Scientist: The target is a DUF11 domain-containing protein from Hyphomicrobiales, possibly just one domain of it: MRHWIISSLLAAGLSLASWNVVAQEQAAPLSASLAAQSVETGEDGKETFSSADAAAPGDLLQYTGRYSNVSKEPLSGLIINGPIPANTSFIDAGLAVSQKAAFEVLIEGESWQSVPAYKTVVLADGTKSRVVAEASDYRQIRWRLAEALAPGATLVTVYRVQVGQ

The starting design is a 75-residue minibinder: MSEARRRRYLLVPFTIYFRRAGEDSPIRVILGVAFILPNGEVIMFERVYDEEELDEIDEEELEEEFEEELEEFLE

A model of the two together, with the target as the first chain:
């Protein structure tokens, strides 16, 4: 099973979640946080950000992830997913700040793919065809880092979804 | 504190794979959930596993454990 927890709905806002690393155990060498903001574009084209709990159908939500290597060793093979909540559609993802990363997407019934991604559809005559998937088909997204994350370094991820009706 | 009222939060799962660089060390995985509360607060819970353990993880049971932890945190 490659899908670990059922995708969830998102609403609602900015905070830092608190979770404890017991220093003598050092079980979590990576510190992670996620923030959600509502994005509005003004008449001058300038974007403003507010609490996601104000989001209405059709609004944009932006998720910002921060992932810090709090160990003394470089970490490699980093793969970080950004979930897409139910009742939202994927819009866009920013690349990791200062880090080279491959962007991949997961579509129901498919393996992880780079973009452009494909899905299998059944035609009227019963045959199968591969077509380019739309952003609304994406169930999950993820970033695969090309290089190690150095001790003390922080990776930032950004992506946006649109709230459905 | 009573939970008779409808709970209004979103459950947002996340997964992070990593390993120590420069070694043939096992891949480790962080499985977690970010709970987004109606007031915009985000509360996160997680467990760290070796990749080999993932086939043994019951995802629904883990989610339930995190929801119980959230309820305890919120009381």
């Amino acid at each position: 099973m490659r899908h670990w927890i059922i995708s969830s709905l998102l609403a609602a806002g900015l905070s830092l979640a608190s979770w404890n690393v017991v220093a003598q155990e050092q079980a979590a060498p990576l510190s992670a946080s996620l923030a959600a903001q509502s994005v509005e574009t003004g008449e001058d084209g300038k974007e403003t950000f507010s609490s996601a709990d104000a989001a209405a159908p059709g609004d944009l939500l932006q998720y910002t992830g921060r992932y810090s290597n709090v160990s003394k060793e470089p970490l490699s093979g980093l793969i970080i997913n950004g979930p897409i909540p139910a009742n939202t559609s994927f819009i866009d993802a920013g690349l990791a700040v200062s880090q080279k990363a491959a962007f991949e997407v997961l579509i129901e019934g498919e393996s992880w793919q780079s973009v452009p991604a494909y899905k299998t559809v059944v035609l009227a005559d019963g045959t199968k065809s591969r077509v380019v998937a739309e952003a609304s088909d994406y169930r999950q997204i993820r970033w695969r880092l090309a290089e190690a994350l150095a001790p003390g370094a922080t990776l930032v991820t950004v992506y946006r979804v649109q709230v459905g009706q | 504190m009573s939970e008779a009222r409808r709970r209004r939060y979103l459950l947002v799962p996340f997964t992070i794979y990593f390993r120590r660089a420069g070694e043939d060390s096992p891949i480790r995985v962080i499985l977690g959930v970010a709970f987004i509360l109606p007031n915009g607060e985000v509360i996160m819970f997680e467990r760290v596993y070796d990749e080999e353990e993932l086939d043994e993880i019951d995802e629904e049971e883990l989610e339930e454990e995190f929801e119980e932890e959230l309820e305890e945190f919120l009381e």

Where do they meet?

Colleague: The binder's first strand pairs with the target's strand at Ile79 and Asn81. Binder Ile16 and Phe18 rest on hydrophobic target residues, including Leu30 and Leu75, while several binder side chains gather around target Trp4. All structures and outcomes here are computed, with no measurement to confirm them.

Scientist: What happens with histidine in place of Tyr17 in the binder?

Colleague: It is predicted to be tolerated, and the start remains the incumbent. The pose shifts, but either ring lies against target Ile79, and the backbone hydrogen bond to that residue survives.

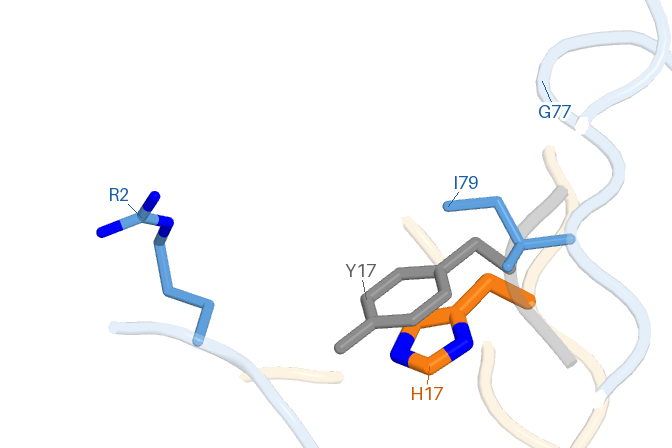
Histidine in place of Tyr17 near target Ile79, with the old side chain gray, the new one orange and target residues blue. In every panel, a dashed line is a polar contact in that particular model; only those that persist from model to model count as bonds in the text.

Scientist: And asparagine in place of Glu59, with aspartate in place of Glu63?

Colleague: That design underperforms in silico and is dropped. In the binder's third helix, Glu59 touches target Trp4 and hydrogen-bonds to its backbone, while Glu63 has no lasting contact. The variant has no reliable pose, and neither change can be singled out.

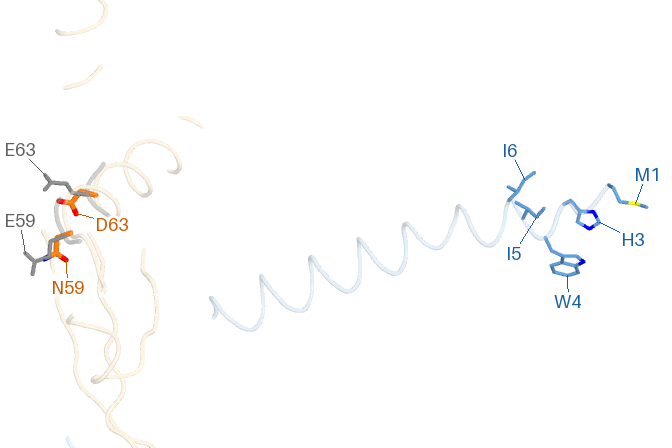
Asparagine in place of Glu59 and aspartate in place of Glu63, near target His3, Trp4 and Ile5.

Scientist: What about alanine in place of both Phe18 and Val33?

Colleague: The predicted effect is strongly negative, so the incumbent stays. Binder Phe18 covers target Pro29, Leu75 and Leu78, and binder Val33 meets target Trp4. Trimming both plausibly removes hydrophobic support, though the resulting pose is too uncertain to tell.

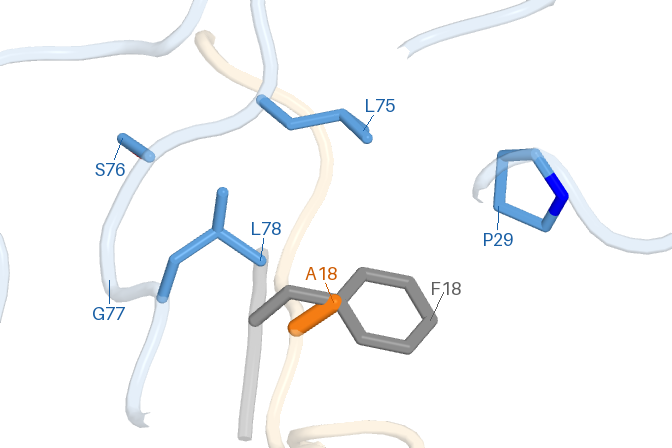
Alanine in place of Phe18, with target Pro29, Leu75 and Leu78.

Scientist: How does glycine in place of Ala21 fare, with tyrosine in place of Ile30?

Colleague: This is expected to be a stronger binder and becomes the incumbent. In the binder's loop, Gly21 keeps the backbone bond to target Pro74 and adds one to Ser76, perhaps through glycine's flexibility. On the second strand, Tyr30 retains contact with target Leu30 and also hydrogen-bonds to its backbone. Either change could be responsible.

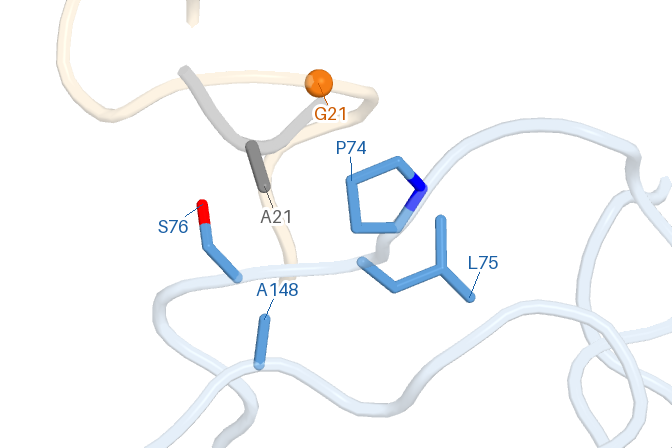
Glycine in place of Ala21, beside target Pro74, Leu75 and Ser76.

Scientist: What of alanine in place of Glu23, plus phenylalanine in place of Ile36?

Colleague: The pair scores far above the incumbent and replaces it. Binder residue 23 only grazes target Ser76 either way. On the second strand, Ile36 touches target Ala36 and Tyr63, whereas Phe36 reaches target Leu34, Tyr63, Pro83 and Pro85. As the pose shifts, binder Leu10 also meets target Asn87. The ring may fill that hydrophobic patch better, but this design doesn't separate the changes.

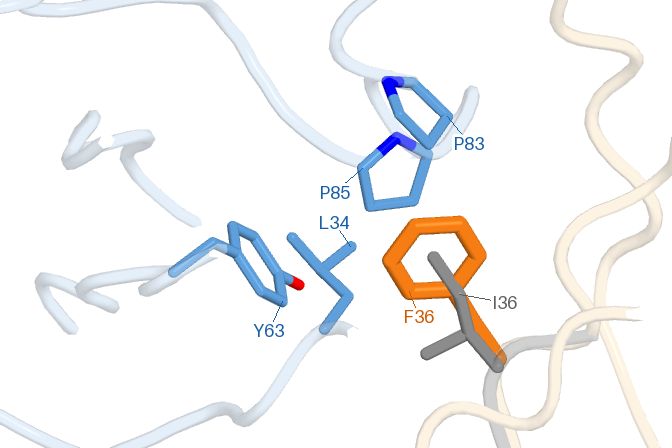
Phenylalanine in place of Ile36 among target Leu34, Tyr63, Pro83 and Pro85, with the old binder laid onto the new pose.

Scientist: And methionine in place of Asp58?

Colleague: It is predicted to be very damaging and is discarded. This binder loop residue has no stable target contact, yet the variant lacks a dependable pose. The contacts don't explain that; aspartate might help shape the binder itself.

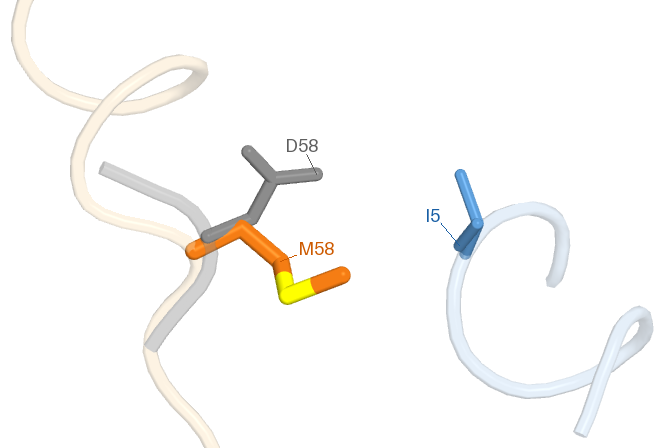
Methionine in place of Asp58 near target Ile5, with the variant laid onto the earlier pose.

Scientist: What does valine in place of Phe18 do?

Colleague: We expect a much weaker binder, so Phe18 stays. Its ring spans target Pro29, Leu75 and Leu78, while valine merely brushes target Glu73 and Leu75 in a different pose. Hydrophobicity alone seems insufficient without the reach.

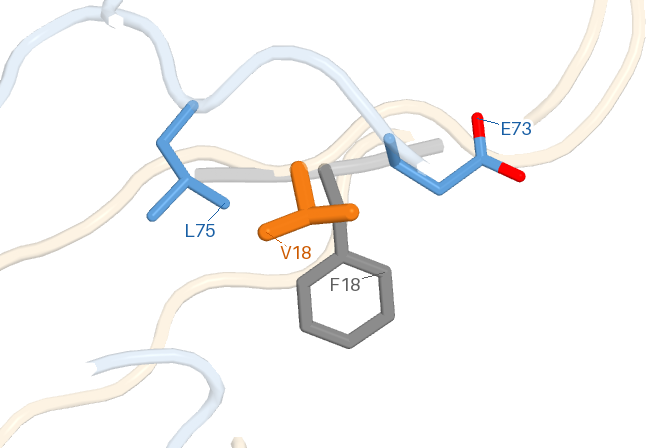
Valine in place of Phe18 near target Glu73 and Leu75, with the old binder laid onto the new pose.

Scientist: How about asparagine in place of Arg47, with tryptophan in place of Asp58?

Colleague: That scores far below the incumbent and is set aside. Neither original residue contacts the target consistently, and no trustworthy pose emerges. Losing Asp58 again is a possible cause, but the change in the binder's third strand may also matter.

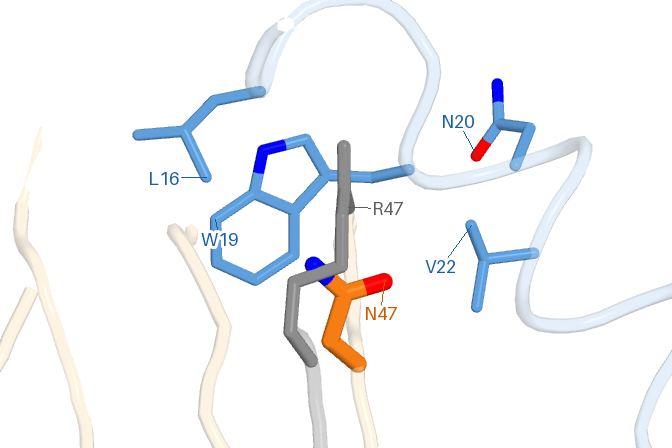
Asparagine in place of Arg47, with target Leu16, Trp19, Asn20 and Val22.

Scientist: And phenylalanine in place of Pro38?

Colleague: It underperforms badly in silico, so proline remains. In this binder loop, Pro38 makes a backbone hydrogen bond with target Ala54, whereas phenylalanine finds no regular partner. The pose shifts, and binder Leu10 and Val12 lose target Asn87 and Ile84. Proline's rigidity may hold the loop in position.

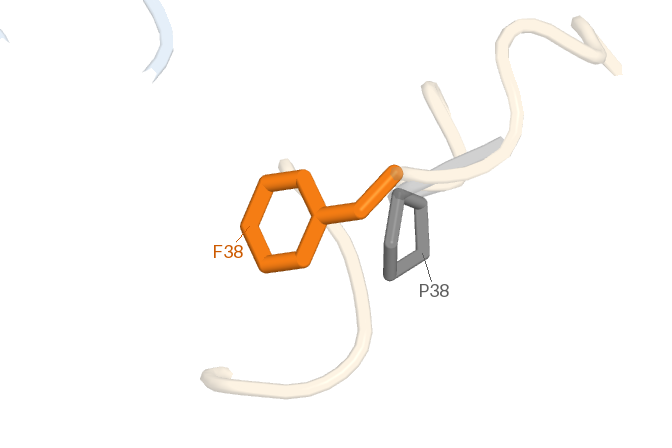
Phenylalanine in place of Pro38, with the old binder laid onto the new pose and no target residue close enough to draw.

Scientist: What happens with isoleucine in place of Phe36?

Colleague: The predicted effect is sharply negative, and Phe36 is kept. Isoleucine still touches target Tyr63 and Pro85 but loses Leu34 and Pro83. Since binder Ala23 is still present, this reversal isolates position 36 and suggests the broad ring drives the earlier gain.

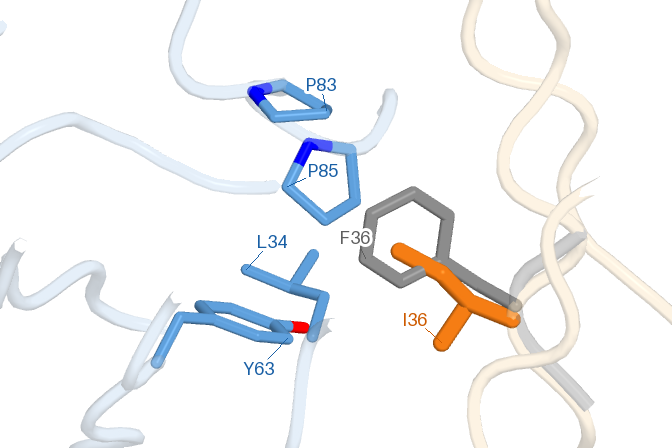
Isoleucine in place of Phe36, with target Leu34, Tyr63, Pro83 and Pro85.

Scientist: And serine in place of Phe36, with phenylalanine in place of Arg47?

Colleague: This is expected to be a far weaker binder and goes no further. No pose is convincing. Small, polar serine is unlikely to cover the ring's hydrophobic patch, although replacing binder Arg47, which has no persistent contact, may contribute.

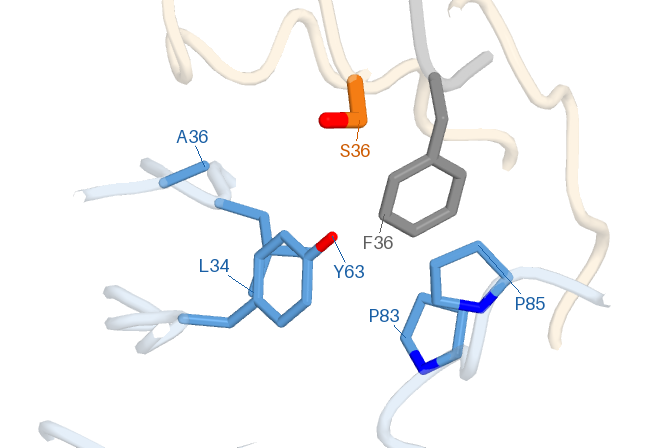
Serine in place of Phe36 near target Leu34, Tyr63, Pro83 and Pro85, with the variant laid onto the earlier pose.

Scientist: What about phenylalanine in place of Tyr17?

Colleague: It scores level with the incumbent, which stays. Phenylalanine preserves the packing and backbone bond at target Ile79, and also touches target Ser8 and Ala12 in a shifted pose. As with histidine, tyrosine's hydroxyl appears dispensable.

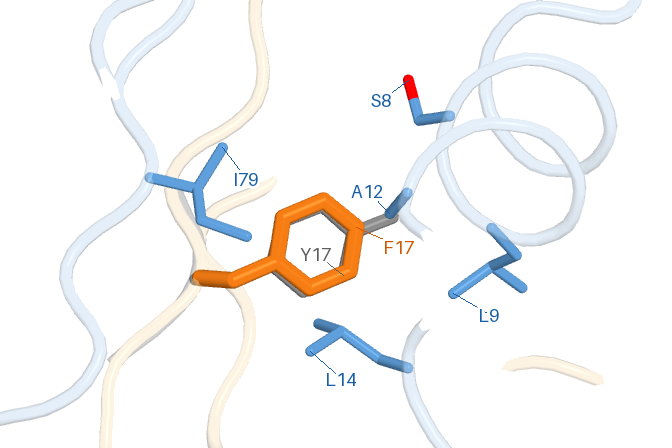
Phenylalanine in place of Tyr17 near target Ser8, Ala12 and Ile79, with the old binder laid onto the new pose.

Scientist: How does glutamate in place of Val48 fare?

Colleague: It outperforms the incumbent in silico and takes over. On the binder's third strand, valine has no sustained target contact, and glutamate just skims target Pro29. The pose shifts, adding hydrogen bonds from binder Phe14, Tyr17 and Arg20 to target Trp4, Ser7 and Ala27, respectively. Any benefit therefore looks indirect.

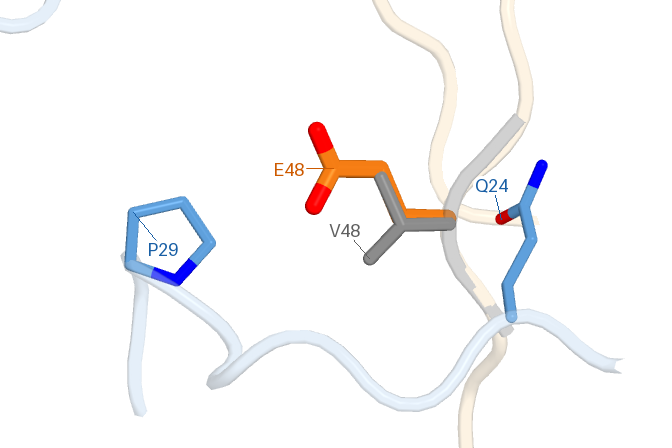
Glutamate in place of Val48 near target Gln24 and Pro29, with the old binder laid onto the new pose.

Scientist: And aspartate in place of Gly21?

Colleague: That is predicted to be damaging, so glycine stays. The backbone bonds to target Pro74 and Ser76 disappear, and aspartate sits near target Glu73, where like charges probably repel. Binder Thr15 also loses a hydrogen bond to target Asn81.

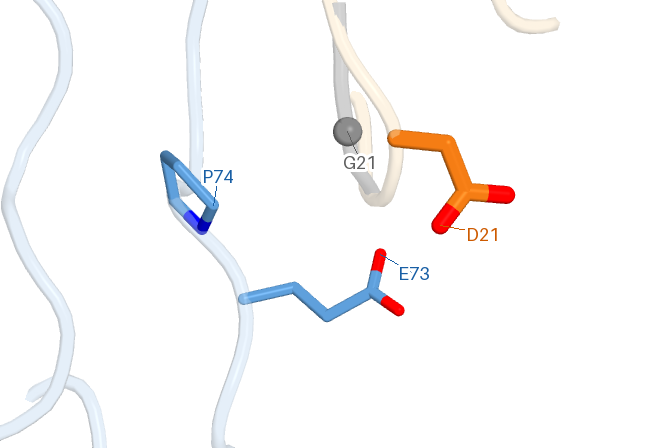
Aspartate in place of Gly21, beside target Glu73 and Pro74.

Scientist: What of histidine in place of Glu59?

Colleague: The predicted effect is neutral, leaving the incumbent unchanged. Histidine gives up glutamate's contact with target Trp4, and the recently gained bonds from binder Phe14 and Tyr17 vanish too. Apparently none of these is essential.

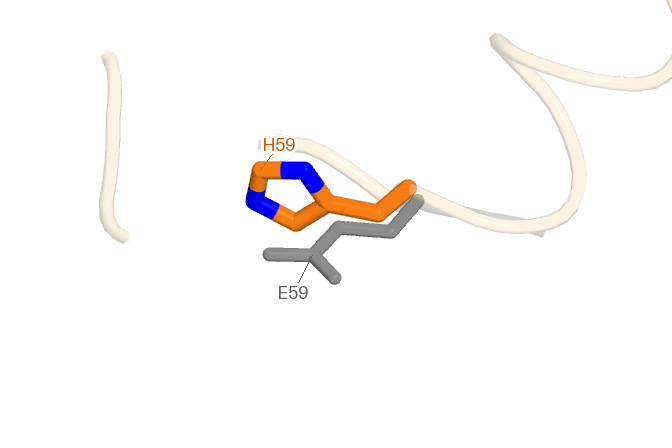
Histidine in place of Glu59, with the old binder laid onto the new pose and no target residue close enough to draw.

Scientist: And isoleucine in place of both Phe36 and Glu60?

Colleague: The design scores well below the incumbent, a large drop, and is rejected. Binder residue 36 again loses target Leu34 and Pro83, and helix residue 60 loses target Met1. Removing the ring is already costly alone, so Glu60's share is unclear.

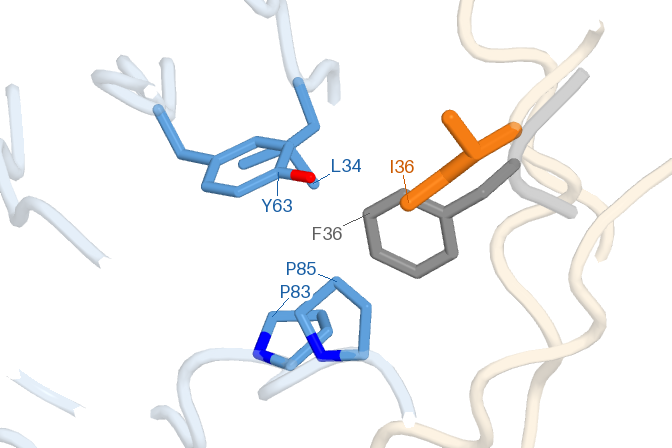
Isoleucine in place of Phe36, facing target Leu34, Tyr63, Pro83 and Pro85.

Scientist: Which design is best overall?

Colleague: The one carrying Gly21, Ala23, Tyr30, Phe36 and Glu48. It has a confidently modelled interface and is expected to be a much stronger binder than the start: MSEARRRRYLLVPFTIYFRRGGADSPIRVYLGVAFFLPNGEVIMFEREYDEEELDEIDEEELEEEFEEELEEFLE

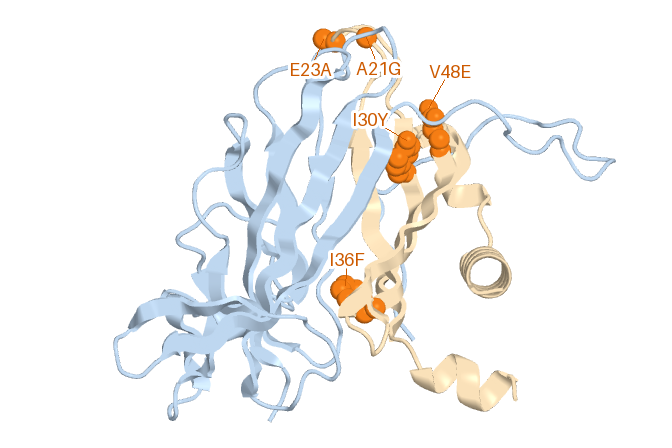
The final complex, with the target pale blue, the binder pale orange and side chains that differ from the start as orange spheres.

Scientist: So what does this target want from a binder?

Colleague: The predictions favor a strand paired with target Ile79 and Asn81, supported by large aromatic side chains. Binder Phe18 covers target Pro29, Leu75 and Leu78, while binder Phe36 covers target Leu34, Tyr63, Pro83 and Pro85. Binder position 17 accepts any of the rings tried. Glycine at 21 with tyrosine at 30 is favored as a pair, as is glutamate at 48 on its own.

They argue against shrinking either phenylalanine, putting a negative charge at binder position 21 near target Glu73, or placing bulky hydrophobic residues at binder Pro38 or Asp58, even though that aspartate makes no steady contact with the target.